The target, a GFA family protein from Alphaproteobacteria, had the sequence: MAADAPKIYTGKCLCGDVTFTAQDMSDIWYCHCTQCQHLTGLYIAAAGVERDKLTIKGDVNWLPISDRSRSGHCNSCGSYLFWDMPSRPTVSVLAGNIDNTKGLKVKGHIFVSEKPDYYEITDGLPQYETYPEGALRT

The starting design, a 90-residue minibinder, had the sequence: SEEKEMNKRLKRLGYTFDEIFWLMFIYDRYPEIEKLIKKIIAVLKELDEAEGDSEEERKKREKEIKKKVKEILKEILKYVRAKDKKKNSQ

Folding the sequences together gives this model.
Amino acid sequence: MAADAPKIYTGKCLCGDVTFTAQDMSDIWYCHCTQCQHLTGLYIAAAGVERDKLTIKGDVNWLPISDRSRSGHCNSCGSYLFWDMPSRPTVSVLAGNIDNTKGLKVKGHIFVSEKPDYYEITDGLPQYETYPEGALRT
Amino acid sequence: SEEKEMNKRLKRLGYTFDEIFWLMFIYDRYPEIEKLIKKIIAVLKELDEAEGDSEEERKKREKEIKKKVKEILKEILKYVRAKDKKKNSQ
Repeated sequence: MAADAPKIYTGKCLCGDVTFTAQDMSDIWYCHCTQCQHLTGLYIAAAGVERDKLTIKGDVNWLPISDRSRSGHCNSCGSYLFWDMPSRPTVSVLAGNIDNTKGLKVKGHIFVSEKPDYYEITDGLPQYETYPEGALRT
Repeated sequence: SEEKEMNKRLKRLGYTFDEIFWLMFIYDRYPEIEKLIKKIIAVLKELDEAEGDSEEERKKREKEIKKKVKEILKEILKYVRAKDKKKNSQ
């Protein structure tokens, strides 16, 4: 069985000053945690990419949000593009910044236990209180 | 950093990017598991001690190391589950 050719995704912030190219992105998760609520006013849609397969151009403002994580915003327009934990091998890219999402699928919803009451999830996708069942296989 | 090296070694043992993501996410949410994380780091350093071993010896060592890592991961999940249950009952 031959490996498929890598899929190339491009994206940008609202103003265009930050652009990126990502290769072989993971499927999307919707995260409803309180951190995501504070950062966006709702929830996020994020896909992962290996750090060495993500190329970023432009001035990204990296803001610490915990001891181990940071958010990446366009320094000009404030668009929220990246969620990152520098010690891990992948970076999360917020899907709203991707130019063409064809081929990306949503796996489901995480941290639903933290979801605020002012909206409902109605898309029929799997919902997890925190993280997916069996996320750390032992 | 130690965490960066830990994650590289977990990848060598066949843990997926998703699994590494969830471990780091759990650690960020429950920093008090640091002792267990350091145990994983210490066990994973034994992978480097396999230098010079035969292929058979290396595979056996990797299997033993992965088994030790799995036991520590079980302790992490048990702690997290107990913490979530206590939080929900308050």

The site lay largely on target loops. Binder helix 2 ran across target W83, M85, R88, P89, I110 and F111 and reached the segment from Y131 to R137. Helix 1 met target R68 and S87, while helix 4 and the following loop lay against target Y131, L136 and T138. All structures and binding effects reported here were predicted; none were measured. Each round was compared with the baseline, the best design up to that point.

## Round 1: F17H, I20A, R29D

Binder F17 rested on target E50, P89 and T90, I20 touched target P89, and R29 contacted target F111 and paired with E114. With F17H, I20A and R29D, the binder was predicted to associate far less readily than the baseline. No reliable pose emerged. Reduced nonpolar contact or an acid near target E114 may have contributed, but the changes could not be separated.

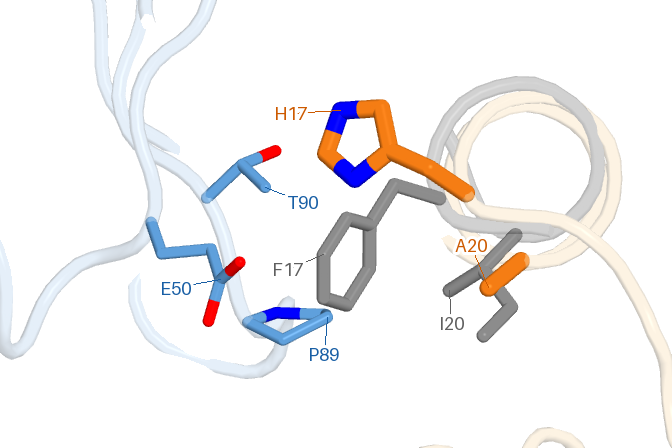
Binder F17H and I20A, overlaid on the baseline pose, with old side chains gray, new ones orange and target E50, P89 and T90 blue. Dashes in these pictures mark polar contacts in a single prediction; the description keeps to bonds found in a majority of the models.

## Round 2: K4A

Binder K4, in helix 1, only grazed target P86 and S87. All told, the K4A variant was predicted to bind about as well as the baseline and was not kept. Alanine lay against target S87, suggesting that the long charged chain added little.

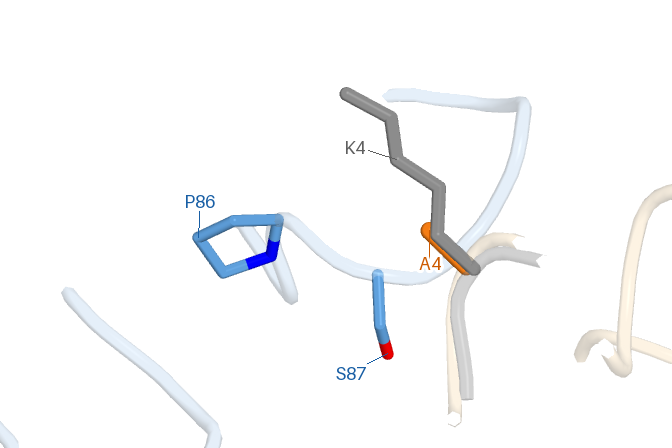
Binder K4A beside target P86 and S87.

## Round 3: E3R, F17V, K74E

Binder E3 formed a salt bridge with target R68, F17 covered target E50, P89 and T90, and K74 touched target T138. Together, E3R, F17V and K74E greatly weakened the modelled association. The binder could not be placed with confidence. Repulsion between the new arginine and target R68 was one possible cause among several.

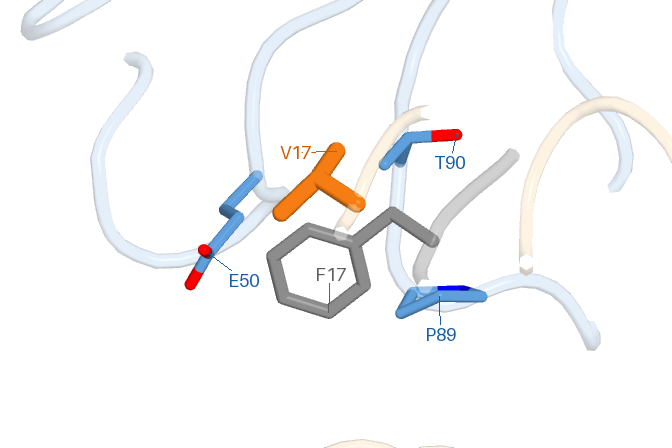
Binder F17V near target E50, P89 and T90.

## Round 4: R29F

R29F replaced the helix 2 arginine that contacted target F111 and E114. The predicted effect was weaker binding. No dependable pose was obtained, but a neutral ring presumably could not substitute for a positive charge near the target glutamate.

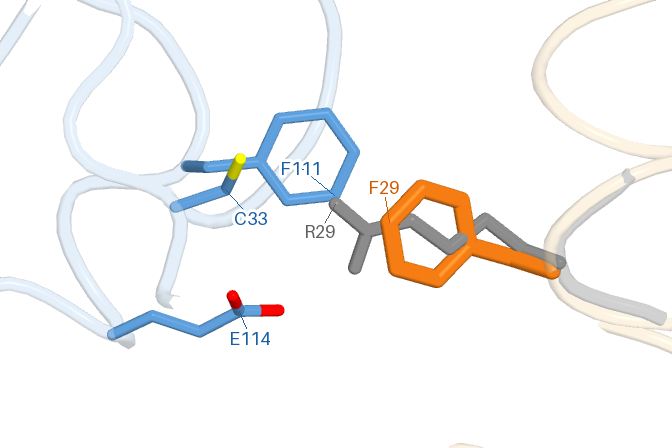
Binder R29F overlaid on the baseline pose, with target C33, F111 and E114.

## Round 5: K4S, I20A, R29W

Binder K4 skimmed target P86 and S87, I20 met target P89, and R29 met target F111 and E114. For predicted binding, the combination of K4S, I20A and R29W was highly detrimental. The pose was uncertain. Losing the arginine may again have mattered, although no change was isolated, and the starting design remained the baseline.

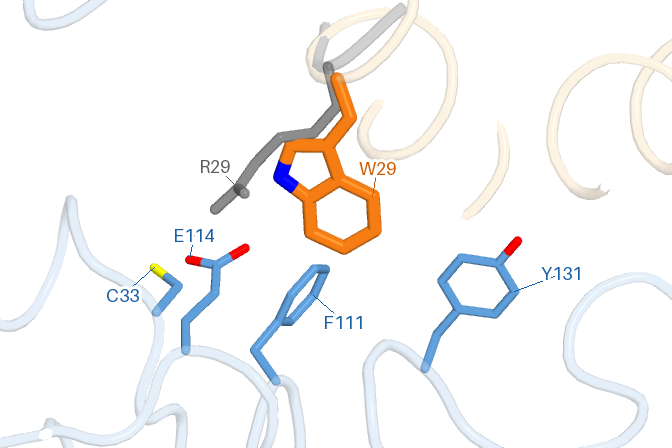
Binder R29W overlaid on the baseline pose, with target C33, F111, E114 and Y131.

## Round 6: K11L

Binder K11, in helix 1, had no persistent contact with the target. When K11L was introduced, predicted binding improved, and the variant became the baseline. Leucine settled against target P89, probably extending the nonpolar cover that binder F17 and I20 gave the proline ring.

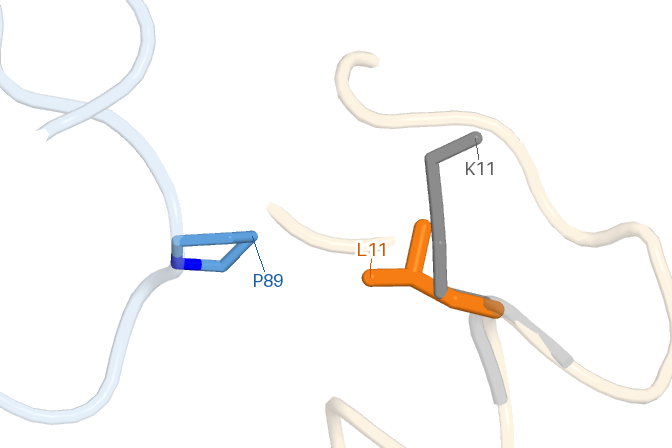
Binder K11L beside target P89.

## Round 7: K70E

Binder K70, in helix 4, leaned on target T138. The K70E variant was expected to associate about as readily as the baseline and was set aside. Glutamate kept the contact, suggesting that charge mattered little here, while binder M24 lost touch with target R88.

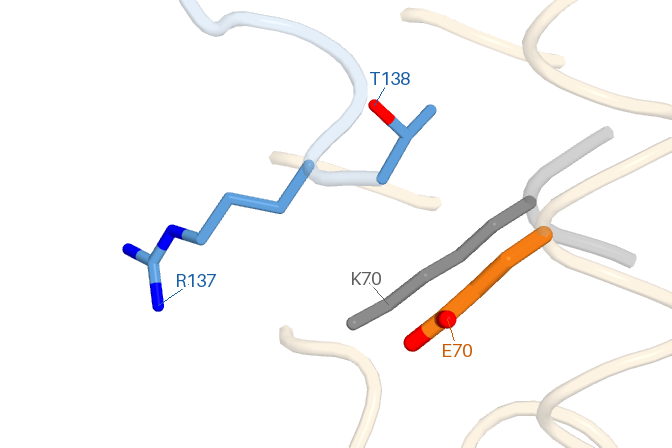
Binder K70E near target R137 and T138.

## Round 8: F17N

F17N removed the helix 2 ring that lay over target E50, P89 and T90. Overall, computed binding was about the same, and the baseline stood. Asparagine hydrogen-bonded to target E50 and still touched T90, so a polar bond may have offset the lost proline contact.

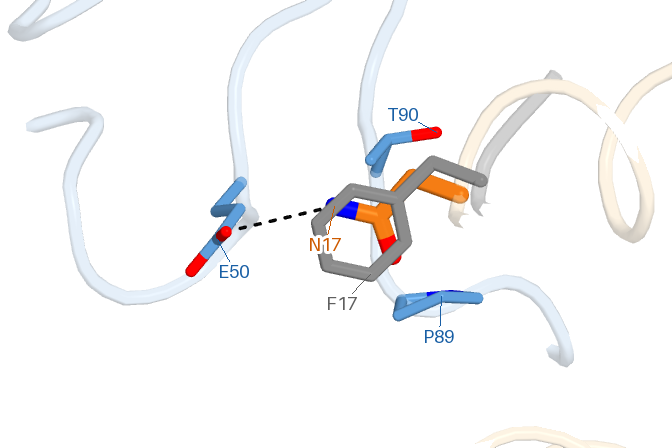
Binder F17N with target E50, P89 and T90.

## Round 9: M24V

Binder M24, in helix 2, nestled against target M85 and R88. Relative to the baseline, M24V sharply weakened the predicted association and was discarded. No trustworthy pose resulted. Valine, shorter and branched near the backbone, may have lacked methionine's reach and suited the helix less well.

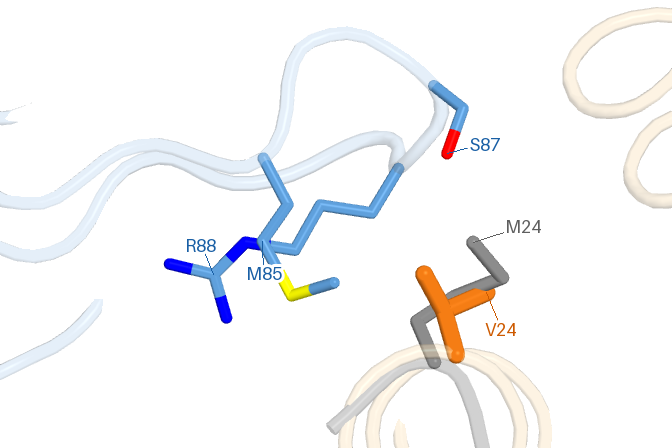
Binder M24V near target M85, S87 and R88.

## Round 10: L77M

Binder L77, in helix 4, touched target Y131 and L136. L77M was expected to make binding neither appreciably stronger nor weaker, and was not adopted. Methionine retained only the contact with target L136, but a flexible nonpolar chain apparently sufficed.

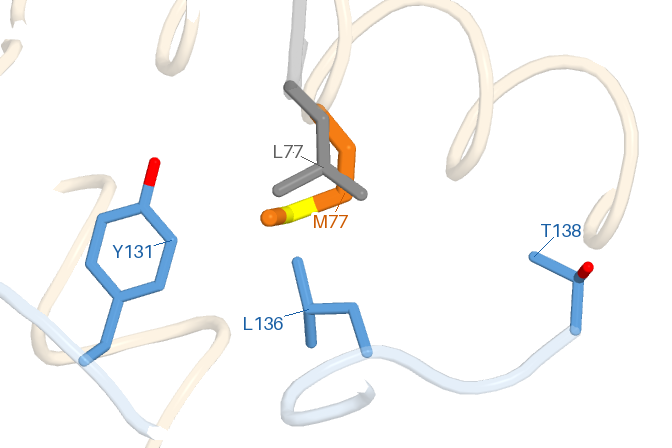
Binder L77M with target Y131, L136 and T138.

## Round 11: F21Y

Binder F21, in helix 2, lay against target W83 and R88. As far as modelled binding went, F21Y was detrimental, and phenylalanine was retained. Tyrosine kept the contact with target R88 but lost W83, perhaps because accommodating its hydroxyl shifted the ring.

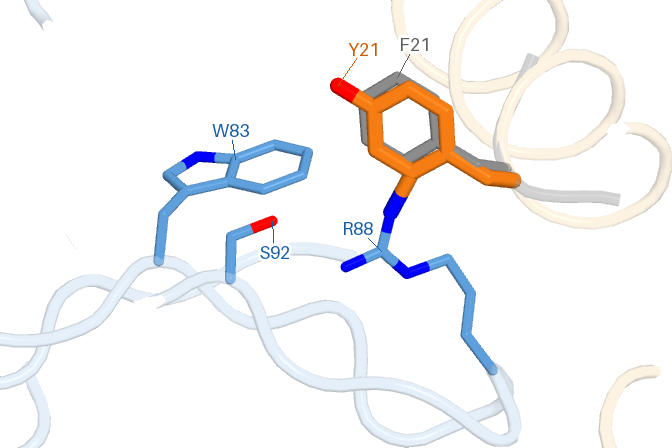
Binder F21Y near target W83, R88 and S92.

## Round 12: V80G

Binder V80, in the loop after helix 4, rested on target Y131. With V80G, predicted binding improved, and the change was carried forward. The glycine backbone hydrogen-bonded to target T130, the backbones of binder L77 and Y79 bonded to target Y131, and binder F25 reached target I110. Binder E3 and Y27 lost their polar bonds to target R68. Glycine's small size and flexibility probably let the main chain approach the target more closely.

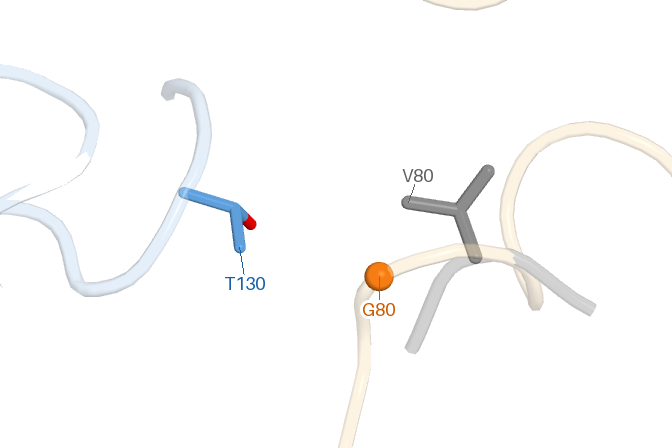
Binder V80G beside target T130, with the previous binder overlaid on the new pose.

## Round 13: E19S, F25L, Y27H

In helix 2, E19 touched target L136 and held R137 by a salt bridge and a hydrogen bond. Binder F25 contacted target W83, I110 and F111, and Y27 met target R68. The variant carrying E19S, F25L and Y27H was predicted to associate less readily and was dropped.

Serine bonded to the backbone of target A135 and R137, leucine kept target W83 and F111, and histidine bonded to target R68. Despite some gains elsewhere, the salt bridge to target R137 disappeared, as did the contacts of binder L23 with target L136 and binder D28 with target M85. These losses may have dominated, though no single change could be blamed.

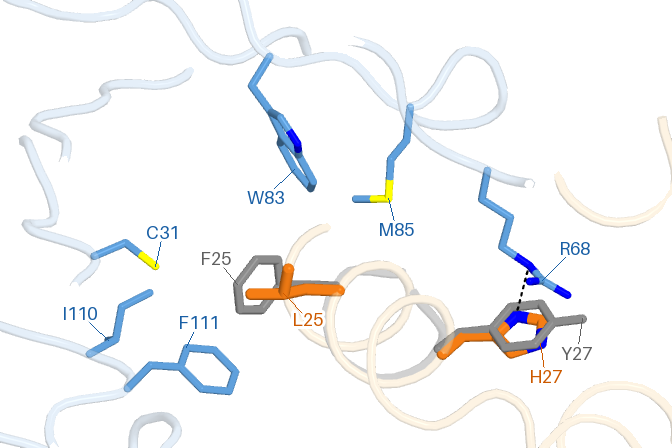
Binder F25L and Y27H with target R68, W83, M85, I110 and F111.

## Round 14: L77F

Binder L77 touched target Y131 and L136, with a backbone bond to the former. All told, the L77F variant was computed to bind more weakly and was rejected. The ring kept these contacts and added target A135, and polar bonds to target R68 and K107 formed elsewhere. However, binder W22, L23 and F25 lost contact with target W29, L136 and I110, respectively, suggesting that the extra bulk disturbed the seating of helix 2.

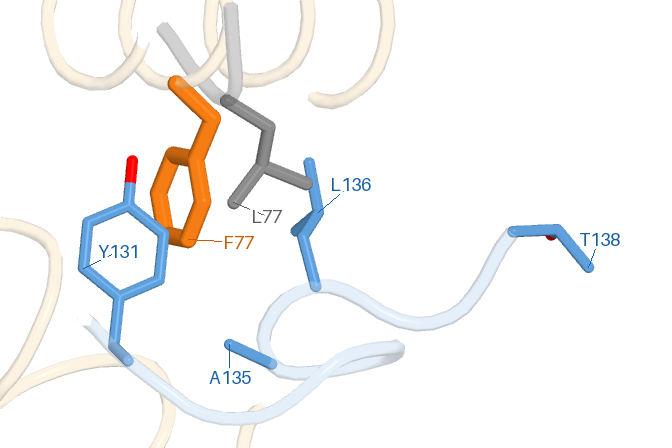
Binder L77F with target Y131, A135, L136 and T138.

## Round 15: F25L, K70E, L73F

Binder F25 contacted target W83, I110 and F111. In helix 4, K70 touched target T138, and L73 only brushed target L136, R137 and T138. Together, F25L, K70E and L73F strengthened the predicted association, and all three entered the baseline.

Leucine kept target W83 and F111, glutamate met target R137 and T138, and phenylalanine lay on target L136. Binder Y15 also reached target R137, while binder E19 lost packing but kept its polar bonds. Better cover of target L136 was a plausible reason, given that K70E had been neutral earlier, but L73F was never tested alone.

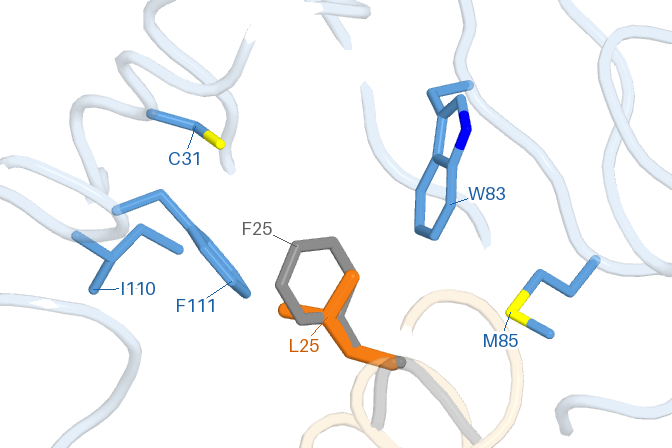
Binder F25L with target C31, W83, M85, I110 and F111.

## Round 16: K4M

Binder K4 now rested on target S87. The predicted effect of K4M on binding was negligible, and the baseline stood. Methionine made the same contact, again suggesting a tolerant position.

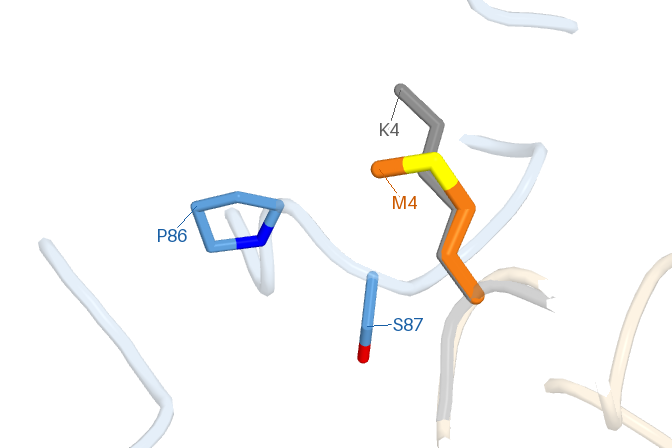
Binder K4M beside target P86 and S87.

## Round 17: I76V

Binder I76, in helix 4, made only glancing contact with target Y131 and L136. For computed binding, I76V was essentially neutral and was not kept. Valine sat against target L136, so the missing methyl group was probably dispensable.

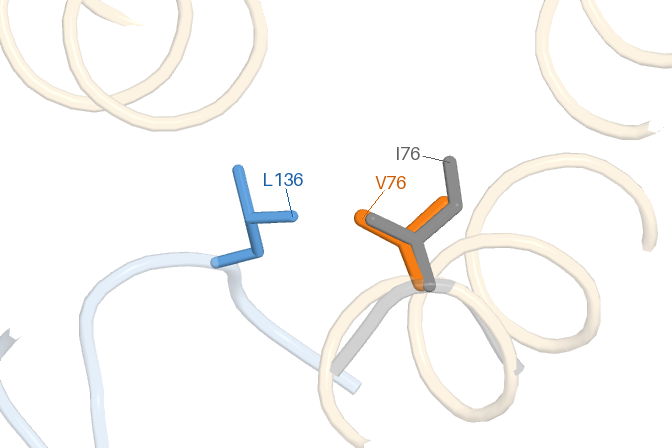
Binder I76V beside target L136.

## Round 18: N88L

Binder N88, in the terminal loop, had no stable partner on the target. When N88L was introduced, predicted binding held roughly steady, and the baseline was retained. Leucine reached target S113, and binder E3 and Y27 regained their bonds to target R68. The contacts did not explain the absence of a gain.

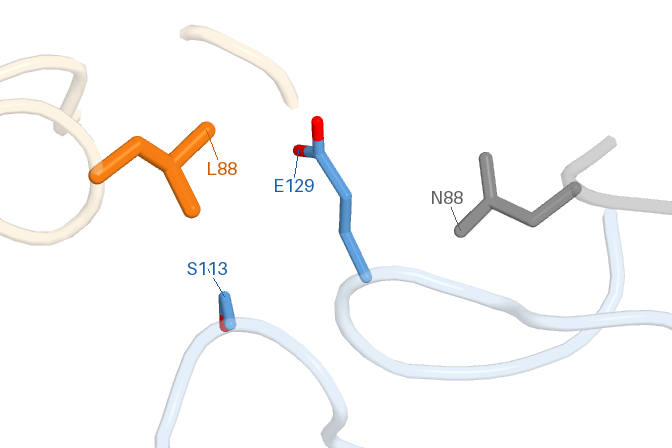
Binder N88L near target S113 and E129, with the previous binder overlaid on the new pose.

## Final design and target preferences

The best design carried K11L, F25L, K70E, L73F and V80G and was predicted, with a confident interface, to bind far better than the starting design.

Its sequence was: SEEKEMNKRLLRLGYTFDEIFWLMLIYDRYPEIEKLIKKIIAVLKELDEAEGDSEEERKKREKEIKKKVEEIFKEILKYGRAKDKKKNSQ

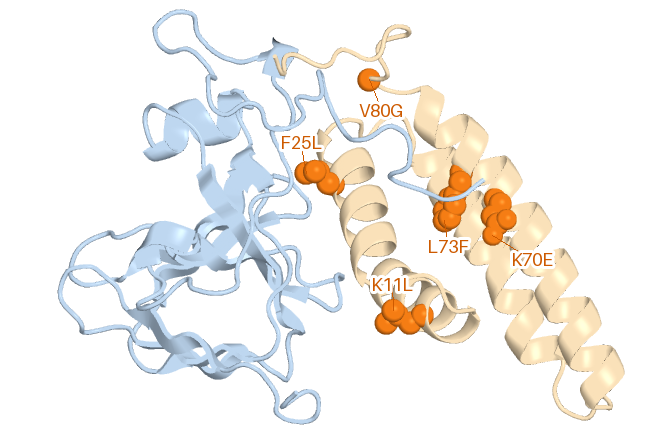
The final complex, with the target pale blue, the binder pale orange and side chains that differ from the start as orange spheres.

The predictions favored a nonpolar face on binder helix 2: phenylalanine over tyrosine at 21, and methionine over valine at 24, against target M85 and R88. Leucine at 25 was compatible with target W83 and F111. Binder W22, L23 and I26 extended this face and D28 bonded to target S66, although these four were never varied. Binder E19, paired with target R137, and I20 were changed only in combinations, so their individual importance remained uncertain.

Around this core, the predictions favored leucine at binder position 11 against target P89, an aliphatic chain at 77, and glycine at 80, with backbone bonds from that region to target T130 and Y131. Phenylalanine at 73, on target L136, was favored as part of a combination. Binder positions 4, 17, 70, 76 and 88 tolerated the single changes tried. The predictions argued against replacing binder R29, shortening M24 to valine, adding a hydroxyl at 21 or placing a bulky ring at 77.